The target is a putative bacterial protein encoded by an integron gene cassette, and the sequence used here may represent only one of its domains. The binding site is made up mostly of loops, with contributions from strands and a short helical stretch.

Target sequence: MPAVSVQITRYVDDHFPGFVECVIVDALGATHTFVEKVPVVSAESLSAASTYPCSGEIECEICREWQDAEGLAFSNVRIESPWGVESTSGEAEFTVSSSQLRHAGPCV

The binder is a nanobody, which starts from this sequence: EVQLVESGGGLVQAGGSLRLFCAASGFIEDDAYSAWLRQAPGKRREWVALIDPDGRIDYADSVKDRFTISRDNAKNTVSLQMNSLKPEDTAIYFCARIFEDLTVLWGQGTQVTVSS

Residues are numbered sequentially along each chain, without an antibody numbering scheme. Every structure described here, like every gain, loss or neutral effect, is a computed estimate rather than a measurement.

In the starting model, the nanobody's CDR1 and CDR2 surround the target's F16, while CDR3 and framework residues gather around the target's W83 and the segment from P39 to A43. Each variant introduces mutations into the best design so far, the incumbent, and is compared with it.

## Variant 1: R56L and I57T

Against the target, R56L with I57T makes for a much worse predicted binder. In the incumbent's CDR2, R56 lies against the target's F16 and I57 only grazes it. Leucine shortens the first side chain and removes its charge, while threonine makes the second more polar. The variant cannot be placed reliably on the target, and the two effects cannot be separated.

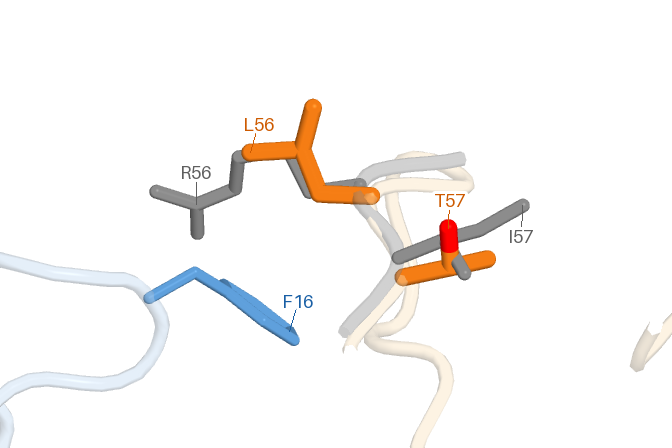
R56L and I57T beside the target's F16, with old side chains in gray, new ones in orange and target residues in blue. Only one of the repeated predictions is pictured each time, with dashes for its possible hydrogen bonds; the discussion ignores those that don't recur across predictions.

## Variant 2: L50H and R56I

The binder is altered by L50H and R56I, and its predicted grip is thereby greatly loosened. L50, in CDR2, rests against the target's F16 and P17, a nonpolar pair well suited to leucine. A polar histidine may fit there poorly, but R56 also changes, and no dependable complex emerges to distinguish them.

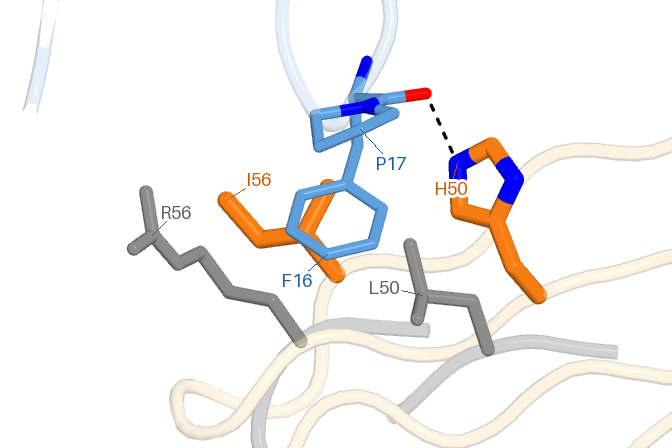
L50H and R56I with the target's F16 and P17.

## Variant 3: D52E and L102E

As a result of D52E and L102E, computed affinity decreases sharply, and the binding mode becomes uncertain. The incumbent's D52 touches the target's F16, while its CDR3 residue L102 meets the target's S42, A43 and E57. A glutamate near E57 could be repelled, although lengthening the acid beside F16 might equally be responsible.

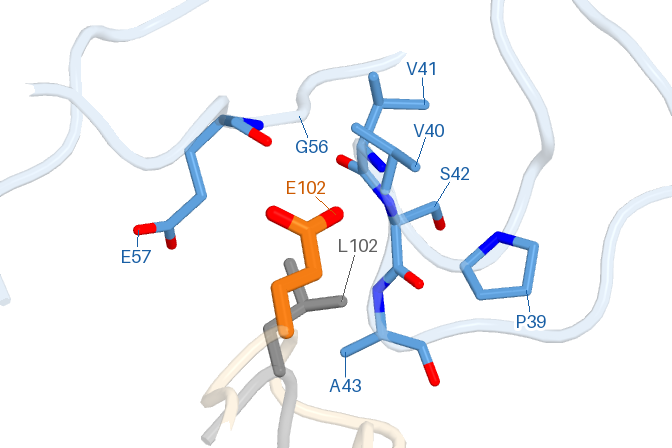
L102E, overlaid on the earlier design's pose, near the target's S42, A43 and E57.

## Variant 4: L102S

The L102S variant's affinity is estimated to be close to that of the incumbent. Serine leaves the target's S42 and only brushes A43 and E57, and the binder's Y33 loses its contact with the target's P17. Leucine's bulk therefore appears dispensable here. The starting design remains the incumbent.

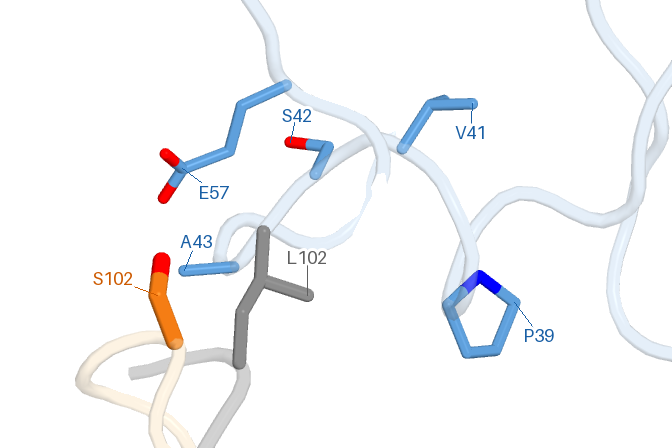
L102S near the target's S42, A43 and E57.

## Variant 5: R56K

In the computational screen, R56K is predicted to weaken binding severely. Lysine keeps the positive charge but lacks the flat guanidinium group of the arginine that lies against the target's F16. The model finds no convincing pose, so positive charge alone is evidently insufficient at this position.

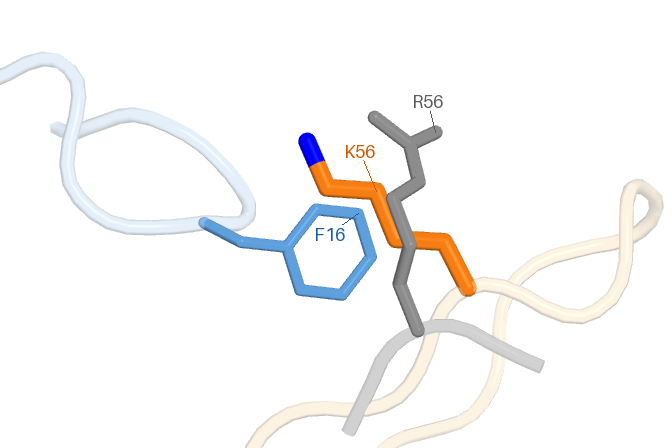
R56K beside the target's F16.

## Variant 6: Y33F and L50R

With Y33F and L50R, the binder is predicted to underperform the incumbent by a wide margin. Y33, in CDR1, spans the target's F16, P17 and P39, and phenylalanine keeps its ring while dropping the hydroxyl. Arginine at 50 brings a long, charged chain to the nonpolar F16 and P17. That seems the harsher change, but neither is isolated, and the complex is too uncertain to interpret.

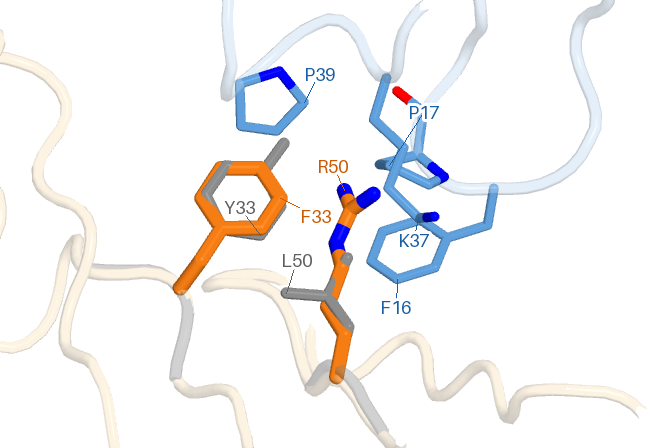
L50R and Y33F, overlaid on the earlier design's pose, with the target's F16, P17, K37 and P39.

## Variant 7: D58L

D58L makes for a far worse binder in the prediction. The incumbent's D58, in CDR2, hydrogen-bonds to the target's H15 and also touches F16. Leucine could offer nonpolar contact but cannot form that bond. Since this mutation alone removes any reliable pose, the polar link to H15 probably helps to anchor CDR2.

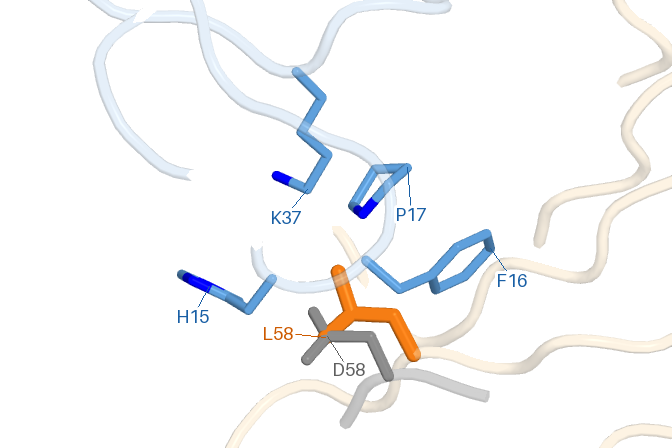
D58L with the target's H15, F16, P17 and K37.

## Variant 8: Y33K and D58L

When Y33K and D58L are combined, the modelled grip is much loosened. Lysine replaces the ring that covers the target's F16, P17 and P39, and the bond to H15 is again forfeited. D58L already prevents a credible pose by itself, so this variant reveals little about position 33.

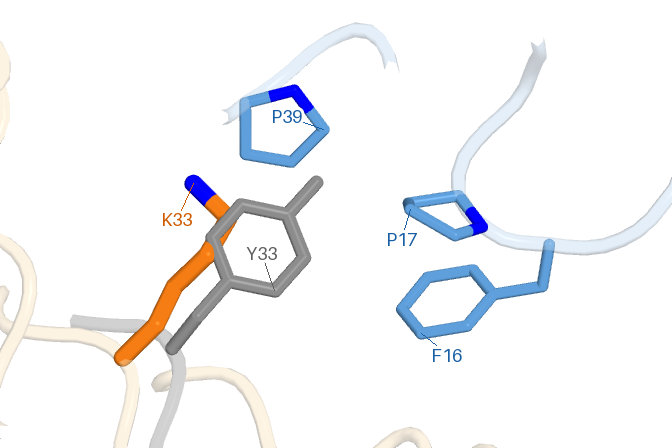
Y33K with the target's F16, P17 and P39.

## Variant 9: P53S and L102S

Following P53S and L102S, predicted affinity increases, and this variant becomes the incumbent. Neither proline nor serine at CDR2 position 53 makes lasting contact with the target. S102 again only skims the target's A43 and E57, while the binder's framework W106 gains a hydrogen bond to the target's E59.

Because L102S alone is neutral, the gain points to P53S or to the pairing. Removing proline may let CDR2 settle differently, an indirect effect that the contacts cannot confirm.

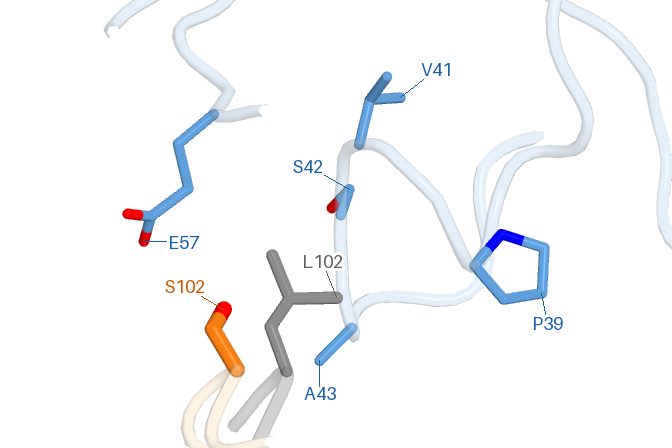
L102S with the target's P39, V41, S42, A43 and E57.

## Variant 10: D52E, I57S and I98V

The affinity of the variant carrying D52E, I57S and I98V is estimated to be far below the incumbent's, with no well-defined complex. The first two mutations alter residues bordering the target's F16. The third trims a methyl group from a CDR3 residue resting against the target's W83. D52E also appears in variant 3, which makes it suspect, but it is never tested alone.

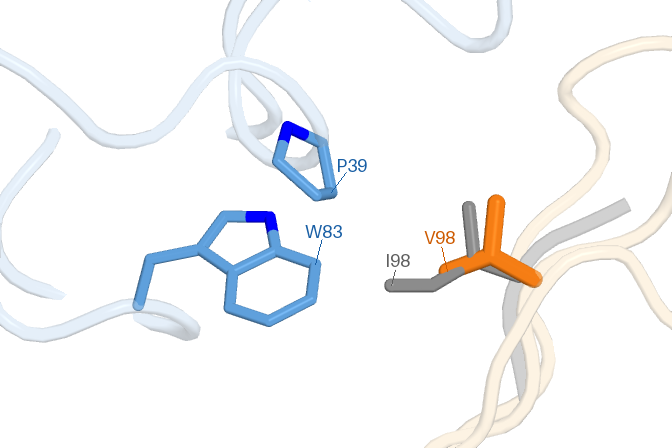
I98V, overlaid on the earlier design's pose, with the target's P39 and W83.

## Variant 11: E100P

E100P is predicted to leave binding essentially unchanged and is not retained. Glutamate and proline at this CDR3 position both make only glancing contact with the target's A43. The position appears peripheral, tolerating both the loss of charge and a more constrained backbone.

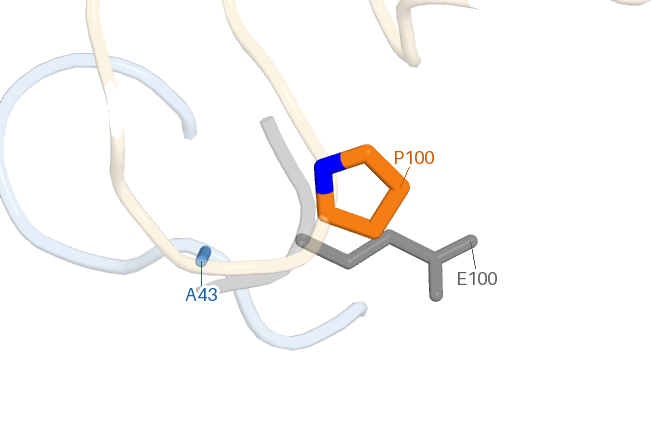
E100P near the target's A43.

## Variant 12: R56E

Assessed with R56E, the binder is expected to perform like the incumbent, which is kept. Glutamate lies against the target's F16 as arginine does, so the contact survives charge reversal. Both residues end in a flat group, unlike lysine, which might matter beside an aromatic ring. However, R56K was tested on an earlier incumbent, and the contacts do not explain the difference.

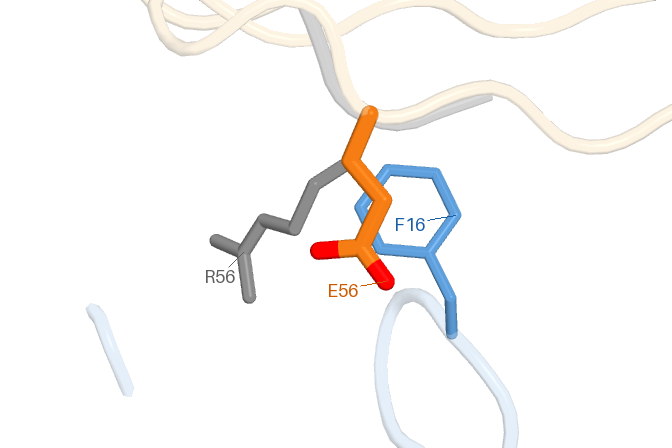
R56E beside the target's F16.

## Variant 13: V104P

Against the target, V104P makes for a better predicted binder, and it is carried forward. Proline at this CDR3 position touches the target's E59 and W83, just as valine does, so no new partner accounts for the gain. Its ring may sit well against the tryptophan or favor a useful local backbone shape.

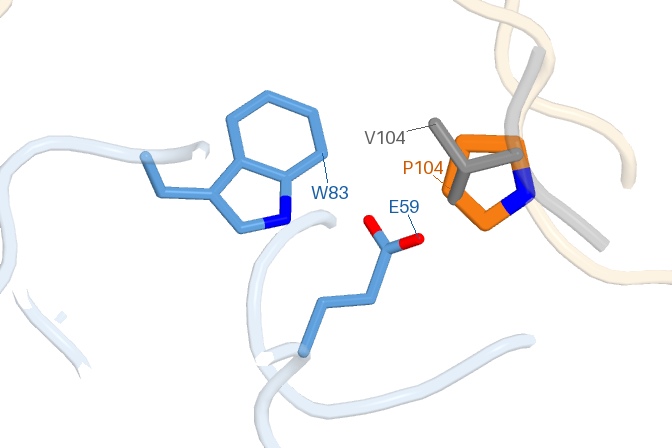
V104P with the target's E59 and W83.

## Variant 14: Y33H, L50F and R56M

The binder is altered by Y33H, L50F and R56M, and its computed grip slackens greatly. All three original residues contact the target's F16. The mutations put a smaller ring at 33, a bulkier side chain at 50 and an uncharged one at 56. Together they may spoil the fit around F16, but without a trustworthy pose none can be singled out.

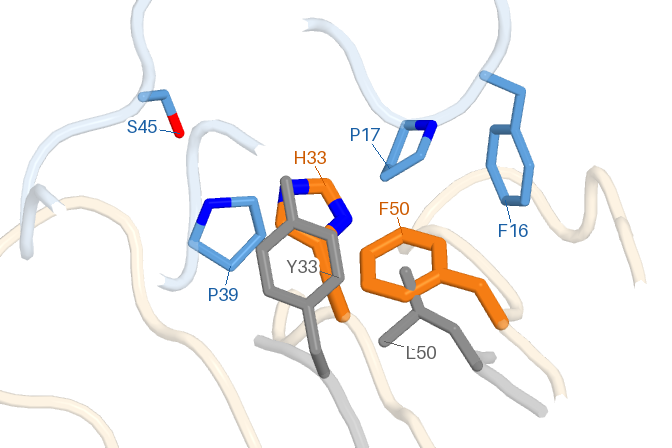
L50F and Y33H with the target's F16, P17 and P39.

## Variant 15: Y33K and L50I

As a result of Y33K and L50I, predicted affinity falls steeply, and the binder's placement is unresolved. Lysine removes the aromatic surface facing the target's F16, P17 and P39. Isoleucine keeps position 50 nonpolar but branches closer to the backbone. Either could disturb the packing, this time with the binder's D58 intact.

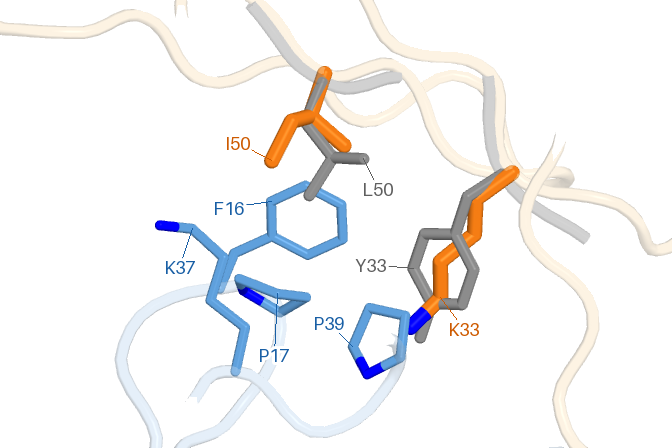
Y33K and L50I, overlaid on the earlier design's pose, with the target's F16, P17, K37 and P39.

## Variant 16: T103S

The T103S variant's estimated affinity is similar to the incumbent's, and the mutation is not adopted. In CDR3, threonine scarcely reaches the target's R102, whereas serine hydrogen-bonds to it. The binder's E1 also gains contact with the target's C107. These additions bring no evident benefit, perhaps because they lie at the margin, where water competes for polar groups.

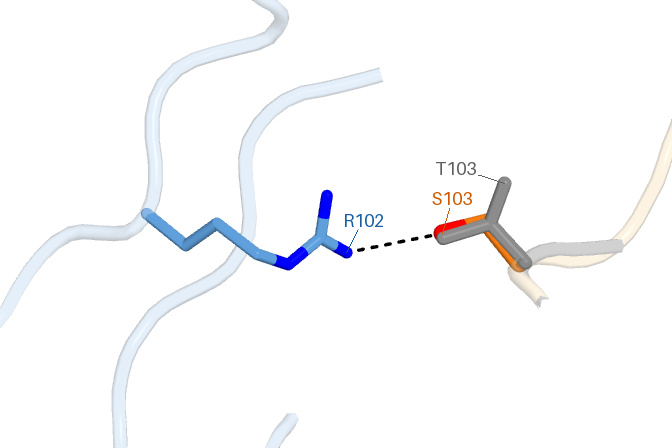
T103S beside the target's R102.

## Variant 17: Y33G and I57F

In the screen, Y33G with I57F is predicted to weaken binding drastically, leaving no dependable pose. Glycine removes the entire side chain that covers the target's F16, P17 and P39, while phenylalanine adds bulk where I57 only grazes F16. Losing the tyrosine is a plausible cause, though the mutations are not separated.

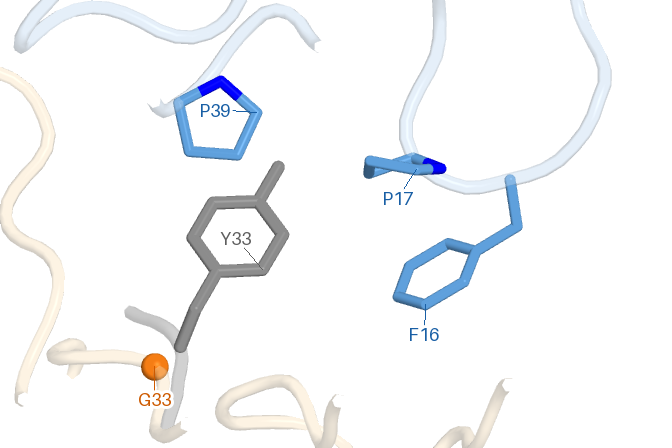
Y33G, overlaid on the earlier design's pose, with the target's F16, P17 and P39.

## Variant 18: L50A and F99D

With L50A and F99D, the binder is expected to fall far short of the incumbent. Alanine gives up most of the surface that leucine presents to the target's F16 and P17. F99, in CDR3, hardly reaches the target's A43, but replacing it with a charged residue could affect the loop itself. The modelled complex is too uncertain to decide between them.

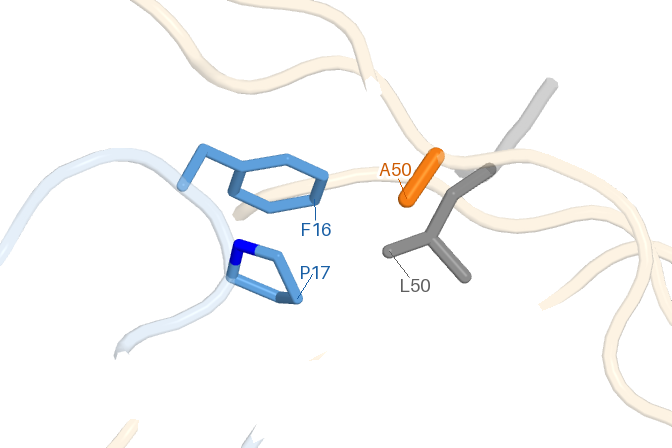
L50A with the target's F16 and P17.

## Variant 19: E29P, T103S and P104S

Together, E29P, T103S and P104S make for a better predicted binder, and all three are kept. CDR1 position 29 has no persistent target contact before or after. S103 now brushes the target's E59 and P106 instead of R102. S104 preserves the contact with the target's W83 and hydrogen-bonds to E59 through both backbone and side chain, which proline cannot do.

Elsewhere, the binder's S102 gains hydrogen bonds to the backbone of the target's P39 and V40, and L50 reaches the target's K37. The binder's W106 loses its bond to E59, Y33 leaves P17, and R45 no longer packs against P82. The new bonds offer a plausible explanation, but no single mutation can be credited.

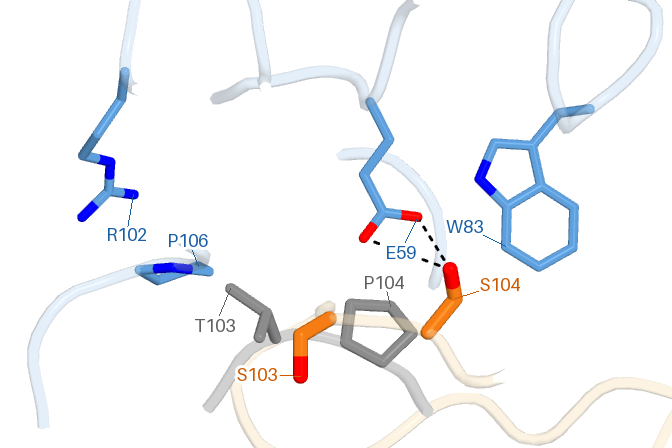
P104S and T103S with the target's E59, W83, R102 and P106.

## The resulting design

Variant 19 is the best design overall. It carries E29P, P53S, L102S, T103S and V104S, has a confidently modelled interface, and is predicted to bind far better than the starting nanobody.

Final sequence: EVQLVESGGGLVQAGGSLRLFCAASGFIPDDAYSAWLRQAPGKRREWVALIDSDGRIDYADSVKDRFTISRDNAKNTVSLQMNSLKPEDTAIYFCARIFEDSSSLWGQGTQVTVSS

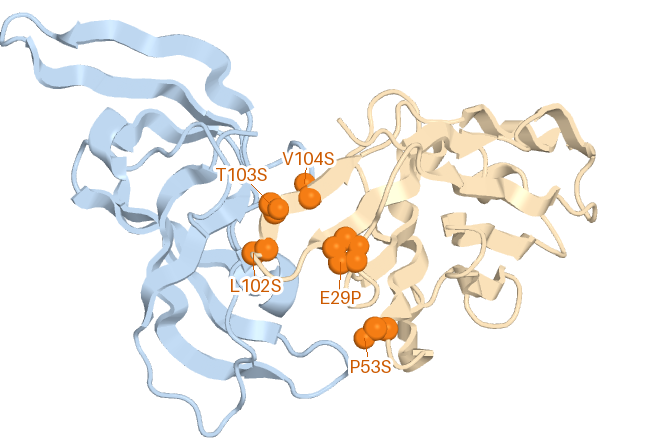
The final complex, with the target in pale blue, the binder in pale orange and side chains that differ from the start as orange spheres.

The predictions favor a binder that encloses two aromatic residues of the target. Around F16, they favor keeping the aromatic Y33, the aliphatic L50 and the short acidic D52 and D58, the last bonded to the target's H15. Position 56 accepts arginine or glutamate. Around W83, the nonpolar L37, W47, I98 and W106 supply the packing. Nearby, the binder's R44 forms a salt bridge with the target's E86, and R45 bonds to the backbone of P82. Of these contacts around W83, only I98 is mutated, so their importance rests mainly on the model.

CDR3 offers more freedom. Small polar residues suit the final arrangement, with serine at 102 bonding to the target's P39 and V40 backbone and serine at 104 bonding to E59, although proline at 104 also improves on valine. The clearest changes to avoid are leucine at 58 and lysine at 56. Substitutions at 33, 50, 52 and 57 also warrant caution: although they are only tested in combinations, every variant containing one is predicted to bind far worse.